# Fitting an antibody to β-L-arabinobiosidase

The target was β-L-arabinobiosidase (HypBA2), a sugar-cleaving enzyme from Bifidobacterium longum subsp. longum. The site was a patch of β-strands and their adjoining loops.

Target segment: TNVDSASKSTTNVAKDADVTGTTYAEKDTNYPAKNAVDGKTVMESFWGTKGSENKTDTLNIKFKDGKQKIDDIRLYFYQSSSSQTISGYAEPANYKLEYQKDDGTWAPIADQVRTPNYAGANYNRIQFTPVETTTIRVTFTPQAGMAVGVKEIEAYNT

Starting antibody Fv: VH: QVQLVQSGAEVKKPGASVKVSCKAFGYTFTGHALHWVRQAPGQGLEWVGWINPNSGNTNYAQKFQGRVTMTRDTSISTAYMELSRLRSDDTAVYYCARVYWGYDAFDIWGQGTMVTVSS VL: DIQMTQSPSSVSASVGDRVTIACRASESISSYLNWYQQRPGKAPQLLIYYASRLQSGVPSRFSGSGSGTDFTLTINSLQPEDFATYYCQQSWTYPYTFGGGTKLEIK

Predicted complex (target, then binder):
């Protein structure tokens, strides 16, 4: 599409995205990858990596409406509490953001301003130099002894 | 000017402990992860672990688990690495290094602290 | 743990030469590969991050390439100040690991 000259949008373009290619996507049938893009930030709607033997796991997000201009990603993590039956989850130790170029190769999202700079317990906002892409991916490194739960990932052109 | 300044050289006997400090200047200490890397004489670089200075959360290489403790004092922008039950093969220069989230490259390094373990 | 294999372990070259140093990861690290220069008695300094991005203040004769498992550092038109040891380092997953180093000696 040719929407480069369009005005900015407040629409979350990651909602209902195709999550095919996500590692550990389907192993925990209660917390599948689609929960990260369903538009809900509630505590039991998350993609969960508990039980994964992978050192890192990657959430793959292909936008349903094709190529989008984005400059703002929001990540919402699940963390277990003493009042919950769902245990073993905390925000990741690290996360890495990439976008897919037109030739199919991956590039880092440049000039990131993260709020907070480290992975925050719930809400994380990442602002960056705009990119045009069909697909983003986020690779998570868990804290030692913990799993990663992603309640939602959102993407905007702000 | 952004820099990391480490404590001075240490000479220790086997079985002792050492605590190395790393003071940050010129940037918001709690906004960047701080990593520790060591280098034995004439050898390459070996990652020890890191600390999130804001939360105090740590991650250690398995080789050092149980012997290393990383802490910080945010009021003086200083991180510490303590290594216990020292052996002769712990003799090395110990570096602290800052990373920006996202790329995890070590963009600022301390000057290094030589720790010598000899009987 | 991801093993980083660096070659050659040493190289001798003349001022003005082009020097290439290879780094191979034991499994894919995407492009999360960084290069450092270490002069004798000094701390390492970052040259290249994310495989190919030049750190601020580093001369343009340094360049990096590669993705996945195979990476290359290139120094075009070698200068006397480039005498040092070079290390690659993966930042894909903990523990972060380094190559064994390449000592560059000027003939």
């Amino acid at each position: 599409t040719n929407v480069d000259s369009a005005s900015k949008s407040t629409t979350n373009v990651a909602k209902d995205a195709d999550v095919t290619g996500t590692t550990y996507a389907e192993k925990d049938t209660n917390y599948p990858a689609k929960n990260a893009v369903d538009g809900k930030t509630v505590m039991e709607s998350f993609w969960g990596t508990k039980g994964s033997e992978n050192k890192t796991d990657t959430l793959n997000i292909k936008f349903k409406d094709g190529k989008q201009k984005i400059d703002d990603i929001r990540l919402y993590f699940y963390q277990s509490s003493s009042s919950q039956t769902i245990s073993g989850y905390a925000e990741p130790a690290n996360y890495k953001l990439e976008y897919q170029k037109d030739d199919g190769t991956w590039a880092p999202i440049a000039d990131q301003v993260r709020t907070p700079n480290y992975a925050g317990a719930n809400y994380n906002r990442i602002q960056f130099t705009p990119v045009e892409t069909t697909t983003i991916r986020v690779t998570f490194t868990p804290q030692a002894g913990m799993a990663v739960g992603v309640k939602e990932i959102e993407a905007y052109n702000t | 000017q952004v820099q990391l300044v480490q404590s001075g050289a240490e000479v220790k006997k086997p079985g002792a402990s050492v605590k190395v400090s790393c003071k940050a200047f010129g940037y918001t200490f709690t906004g960047h992860a701080l990593h520790w890397v060591r280098q034995a004489p004439g050898q390459g670089l070996e990652w020890v672990g890191w600390i999130n200075p804001n939360s105090g959360n740590t991650n250690y290489a398995q080789k050092f688990q149980g012997r290393v403790t990383m802490t910080r004092d945010t009021s003086i922008s200083t991180a510490y690495m303590e290594l216990s039950r020292l052996r002769s093969d712990d003799t090395a220069v110990y570096y602290c290094a800052r990373v920006y989230w996202g790329y995890d490259a070590f963009d600022i390094w301390g000057q290094g602290t030589m720790v010598t373990v000899s009987s | 743990d991801i093993q980083m294999t660096q070659s050659p372990s040493s190289v001798s070259a003349s001022v003005g030469d082009r020097v290439t140093i290879a780094c191979r990861a034991s499994e894919s690290i995407s492009s999360y590969l960084n290069w450092y220069q270490q002069r004798p008695g000094k701390a390492p300094q970052l040259l290249i991050y994310y495989a190919s991005r030049l750190q601020s203040g580093v001369p343009s004769r340094f360049s990096g390439s590669g993705s996945g498992t195979d990476f290359t550092l290139t120094i075009n038109s070698l200068q006397p100040e480039d005498f040092a040891t070079y290390y690659c380092q993966q930042s894909w997953t903990y523990p972060y690991t380094f190559g064994g180093g390449t000592k560059l000696e000027i003939k």

All structures were predicted, and every outcome reflects a computed interface score rather than a measurement. Antibody residues carry H: or L: for the heavy or light chain, target residues have no prefix, and numbering is sequential along each chain.

Initially, the heavy-chain loops gathered around Asn117 and Tyr118, while the light chain lay across the strands bearing Lys96, Glu98 and Thr139.

## CDR-H3 and the light-chain contacts

The first mutant, H:Asn54→Arg/H:Gly102→Ala/L:Tyr50→Ala, was predicted to strengthen binding greatly and became the running best. H:Arg54 still lay against Tyr118, without the asparagine's hydrogen bond, and the added methyl of H:Ala102 met Gln112. L:Tyr50 had hydrogen-bonded to Glu98 and covered Ala107 and Pro108, whereas alanine only grazed Pro108.

Elsewhere, L:Tyr96 lost its bond to Asn94, but H:Tyr100 and H:Tyr103 gained hydrogen bonds to the backbone of Gln112 and Ile109, respectively. Removing a bulky ring may have let CDR-H3 settle against that loop, though no substitution was tested alone.

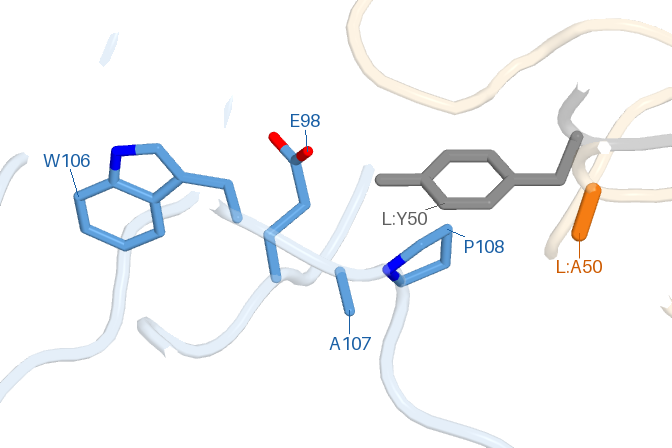
L:Tyr50→Ala near Glu98, Ala107 and Pro108, with the old side chain gray, the new one orange and target residues blue. Here and below, any dashes link polar atoms that lie close in one sampled model; the description keeps to bonds found in a majority of the models.

With H:Tyr100→Trp/H:Trp101→His, the modelled interaction was essentially unchanged, so the running best stood. H:Trp100, lacking tyrosine's hydroxyl, lost the bond to the Gln112 backbone. H:His101 rested on Asn117 and Tyr118 as tryptophan had, and H:His32 gained a hydrogen bond to Asn117. Gains and losses may have cancelled.

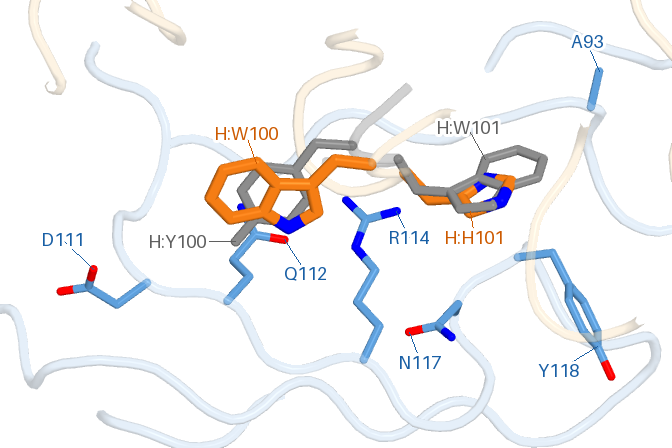
H:Tyr100→Trp/H:Trp101→His beside Gln112, Asn117 and Tyr118.

H:Thr30→Val/L:Tyr32→Phe/L:Trp92→Ser was expected to be a weaker binder and was dropped. L:Trp92 had spread over Lys96, Glu98 and Thr139, a surface serine was too small to cover. L:Phe32 stayed on Lys96 and Glu98 but lost tyrosine's contact with Pro108 and its hydrogen bond to the Leu97 backbone. These losses probably outweighed a new backbone bond from H:Val30 to Tyr118.

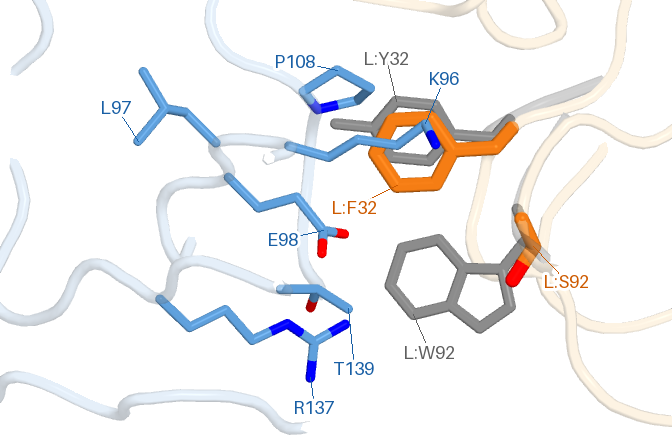
L:Tyr32→Phe/L:Trp92→Ser with Lys96, Leu97, Glu98 and Thr139.

On its own, H:Trp101→His was slightly superior by the score and was carried forward. The smaller ring kept its place against Asn117 and Tyr118, perhaps leaving room for the hydrogen bond that again appeared between H:His32 and Asn117. L:Trp92 gained a backbone bond to Lys96, while L:Asp1 lost a salt bridge to Lys55. The result suggested that H:Trp100 had masked a small benefit in the earlier pair.

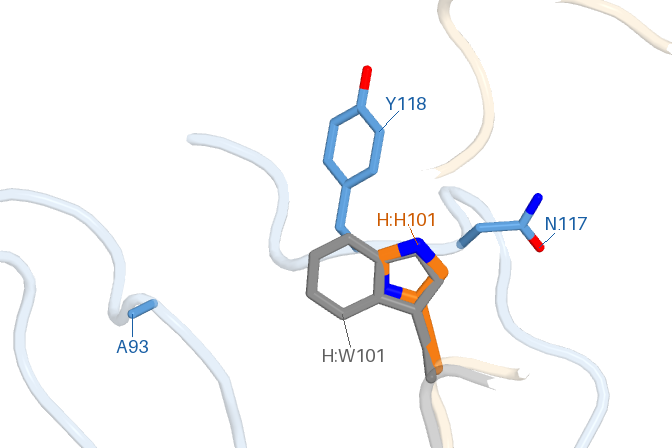
H:Trp101→His next to Ala93, Asn117 and Tyr118.

## Around the target's Asn117 and Gln112

H:Gly31→Ser/L:Thr93→Tyr was predicted to be tolerated, without a gain, and was not kept. The tyrosine lay against Lys55, Thr56 and Thr141, where threonine had only brushed the first two. H:Ser31 preserved glycine's backbone bond to Asn117, but H:His32 lost its bond to that residue. Covering more surface brought no evident net benefit.

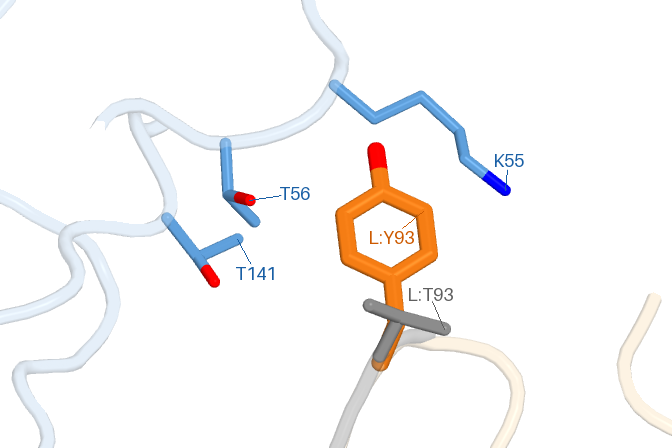
L:Thr93→Tyr among Lys55, Thr56 and Thr141.

Predicted binding held level with H:Tyr100→Trp/H:His101→Tyr/H:Ala102→Gly, leaving the running best in place. H:Tyr101 took over the contacts with Asn117 and Tyr118. The other substitutions removed the hydrogen bond and most of the packing at Gln112, so those contacts seemed dispensable in this combination.

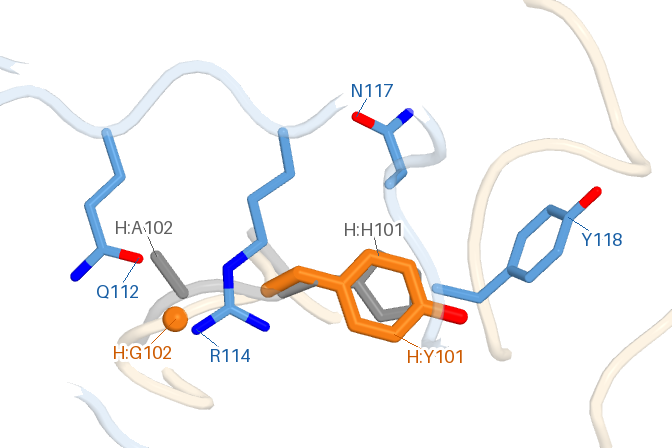
H:His101→Tyr/H:Ala102→Gly near Gln112, Arg114, Asn117 and Tyr118.

H:Gly31→Ser alone made no appreciable difference to the modelled interaction and was set aside. Its bond to Asn117 came from the backbone, which either residue could supply. H:His32 again let go of Asn117, while Lys96 traded its bond to L:Trp92 for a salt bridge with H:Asp104 and a hydrogen bond with L:Tyr96.

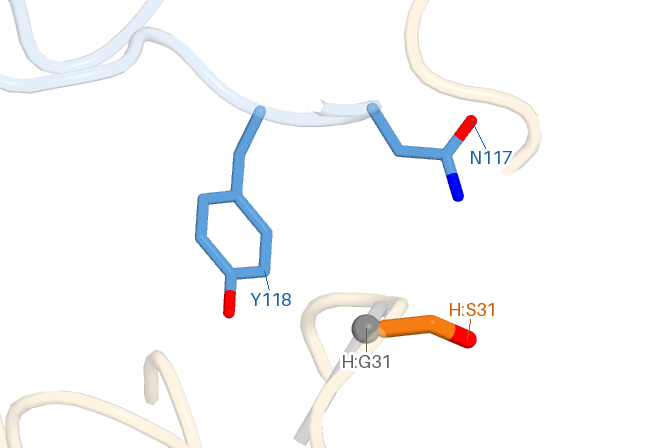
H:Gly31→Ser beside Asn117 and Tyr118.

The combination H:Arg54→Asn/H:Tyr100→Trp/H:His101→Gln was predicted to weaken binding slightly and went no further. H:Asn54 recovered its hydrogen bond to Tyr118, while H:Trp100 gave up the one to Gln112. Glutamine still touched Asn117 and Tyr118, but a flexible amide may have fitted them less well than a ring. The loss could not be assigned to one position.

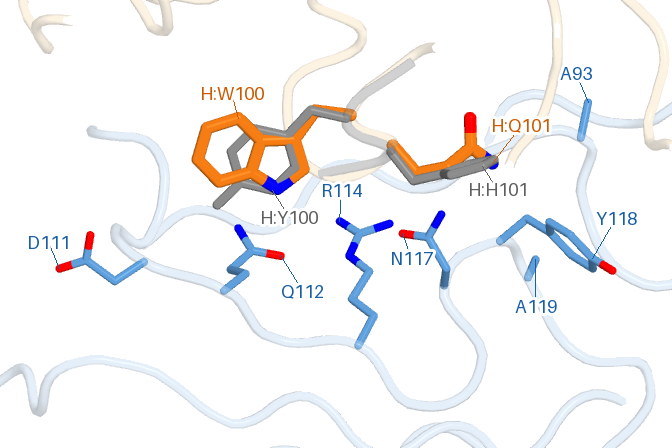
H:Tyr100→Trp/H:His101→Gln with Gln112, Arg114, Asn117 and Tyr118.

## CDR-H1 and CDR-H2 at the target's Tyr118

H:Gly31→Ser/H:His32→Tyr/H:Ala33→Phe/H:Ser55→Arg was about equal to the running best by the score and did not replace it. H:Tyr32 leaned on Asn117 in place of histidine's hydrogen bond. Two previously idle positions reached the target, with H:Phe33 meeting Tyr118 and H:Arg55 forming a salt bridge to Glu91. Possibly offsetting this, H:Ser31 lost the backbone bond to Asn117, and H:Arg54 slipped off Tyr118.

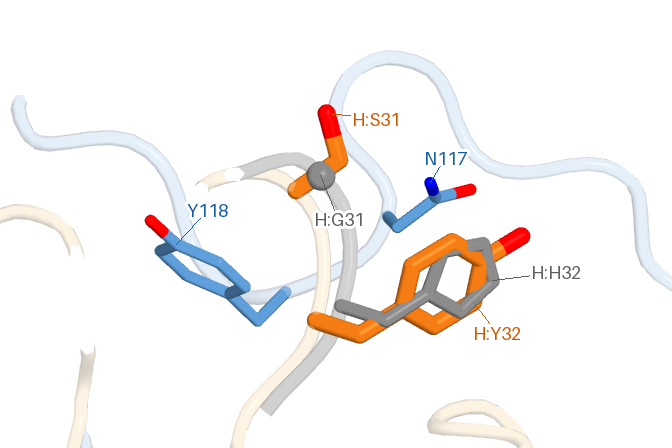
H:Gly31→Ser/H:His32→Tyr at Asn117 and Tyr118.

With H:His32→Tyr/H:Ala33→Phe/H:Tyr100→Trp, the modelled interaction got slightly stronger, making this the running best. H:Tyr32 and H:Phe33 again lay against Asn117 and Tyr118, this time with the backbone bond of H:Gly31 intact. Because H:Trp100 lost the hydrogen bond to Gln112 and only skimmed that residue, the CDR-H1 aromatic pair was the likelier source of the gain, though it was not isolated.

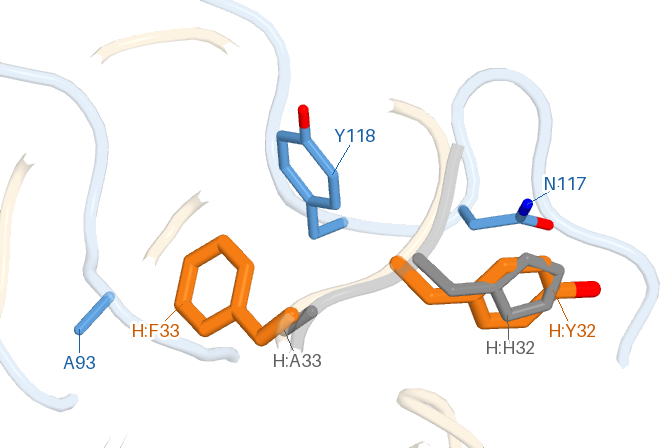
H:His32→Tyr/H:Ala33→Phe alongside Ala93, Asn117 and Tyr118.

H:Phe33→Trp/H:Arg54→Asn/H:Val99→Ile came out slightly inferior by the score and was discarded. H:Trp33 reached Ala93 as well as Tyr118, but H:Trp50 lost Ala93, and H:Asn52 lost both its hydrogen bond and its packing with Tyr118. The larger ring may have crowded its neighbours. H:Asn54 remained as marginal as the arginine had become, and H:Ile99, like valine, made no lasting contact.

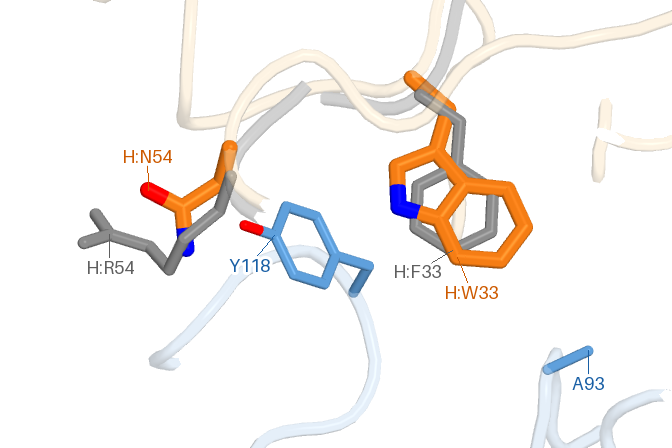
H:Phe33→Trp/H:Arg54→Asn near Ala93 and Tyr118.

Next, H:Gly31→Ser/H:Arg54→Asn/H:Val99→Met was predicted to be damaging and was left behind. Little changed at the substituted positions: H:Ser31 kept the backbone bond, H:Asn54 hardly reached Tyr118, and H:Met99 just brushed Asn117. Yet H:Trp50 and H:Asn52 lost the same contacts as in the previous mutant, now without tryptophan at H:33. That pointed to an indirect effect of changing H:54 or H:99, which both mutants had altered.

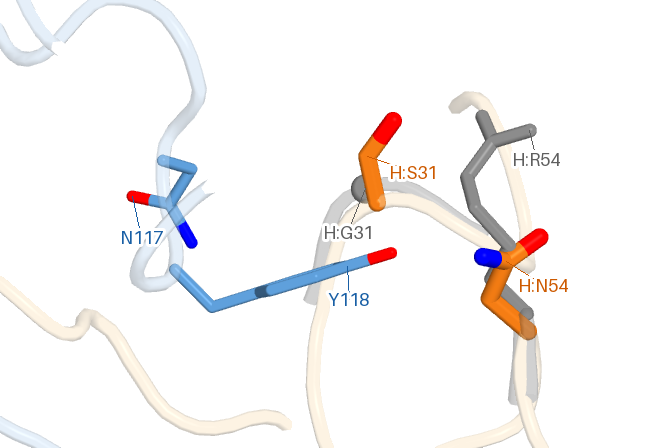
H:Gly31→Ser/H:Arg54→Asn with Asn117 and Tyr118.

## Along the target's Ala93–Lys96 strand

The single substitution H:Trp50→Val left predicted binding about the same, and tryptophan was retained. Valine could not reach Ala93, but H:Phe33 took up that contact. H:Asn52 came away from Tyr118, H:Arg54 found the Ala119 backbone, and H:Asn57 exchanged its hydrogen bond to Gln143 for packing. The neighbours apparently compensated for the missing ring.

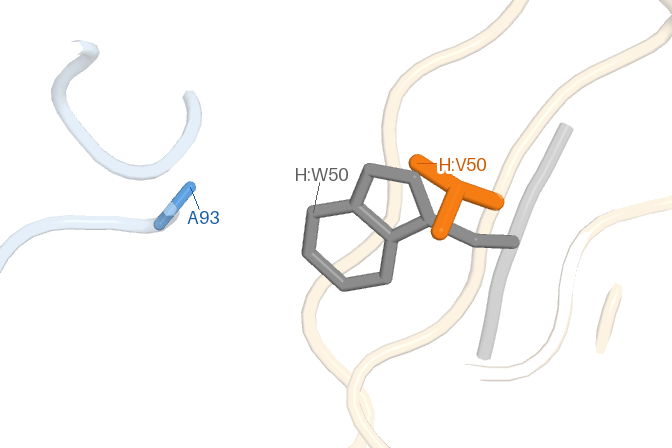
H:Trp50→Val beside Ala93.

H:Thr30→Met/H:Asp104→Asn/L:Tyr94→Thr was expected to be a far weaker binder and was rejected. Beforehand, L:Tyr94 had hydrogen-bonded to Asn94 and rested on Thr141, H:Thr30 had made a backbone bond to Tyr118, and H:Asp104 had sat loosely by Asn94 and Lys96. The mutant could not be placed reliably on the target, so its contacts offered no explanation. Losing tyrosine's reach, or a negative charge near Lys96, may have contributed.

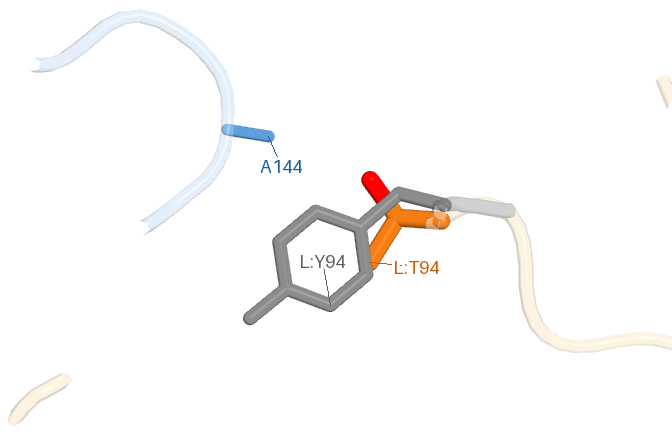
L:Tyr94→Thr near Ala144, with the previous binder laid onto the new pose.

## The interface as a whole

The best design overall carried H:His32→Tyr/H:Ala33→Phe/H:Asn54→Arg/H:Tyr100→Trp/H:Trp101→His/H:Gly102→Ala/L:Tyr50→Ala. It had a confidently modelled interface and was predicted to bind far more strongly than the start.

Final sequence: VH: QVQLVQSGAEVKKPGASVKVSCKAFGYTFTGYFLHWVRQAPGQGLEWVGWINPRSGNTNYAQKFQGRVTMTRDTSISTAYMELSRLRSDDTAVYYCARVWHAYDAFDIWGQGTMVTVSS VL: DIQMTQSPSSVSASVGDRVTIACRASESISSYLNWYQQRPGKAPQLLIYAASRLQSGVPSRFSGSGSGTDFTLTINSLQPEDFATYYCQQSWTYPYTFGGGTKLEIK

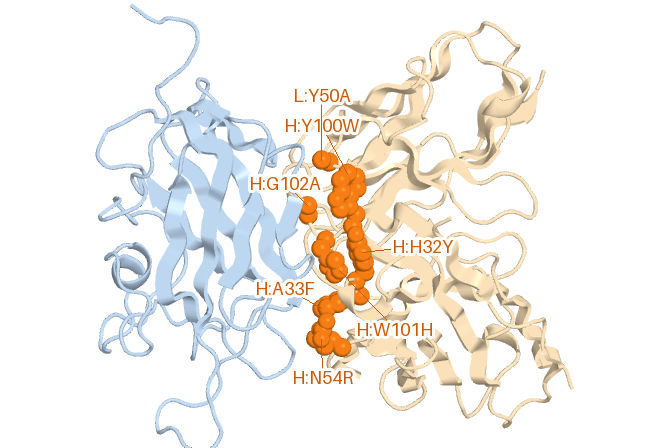
The final complex, with the target pale blue, the binder pale orange and side chains that differ from the start as orange spheres.

At Asn117 and Tyr118, the predictions favored a cradle of moderately sized rings, H:Tyr32, H:Phe33 and H:His101, supported by backbone bonds from H:Thr30 and H:Gly31. From Pro108 to Gln112, they favored small side chains at L:50 and H:102, with H:Tyr103 hydrogen-bonding to the target backbone. Those alanines arrived together with H:Arg54, so the three shared credit for the largest gain.

Across the strands, the preferred designs kept large aromatics: L:Tyr32 on Lys96 and Glu98, L:Trp92 on Lys96 and Thr139, and L:Tyr94 at Asn94 and Thr141. The predictions argued against trimming these, neutralizing H:Asp104, enlarging H:Val99 or returning H:54 to asparagine, although each warning came from combined substitutions. Extra contacts from L:93 or H:55 brought no predicted advantage in the mutants that carried them.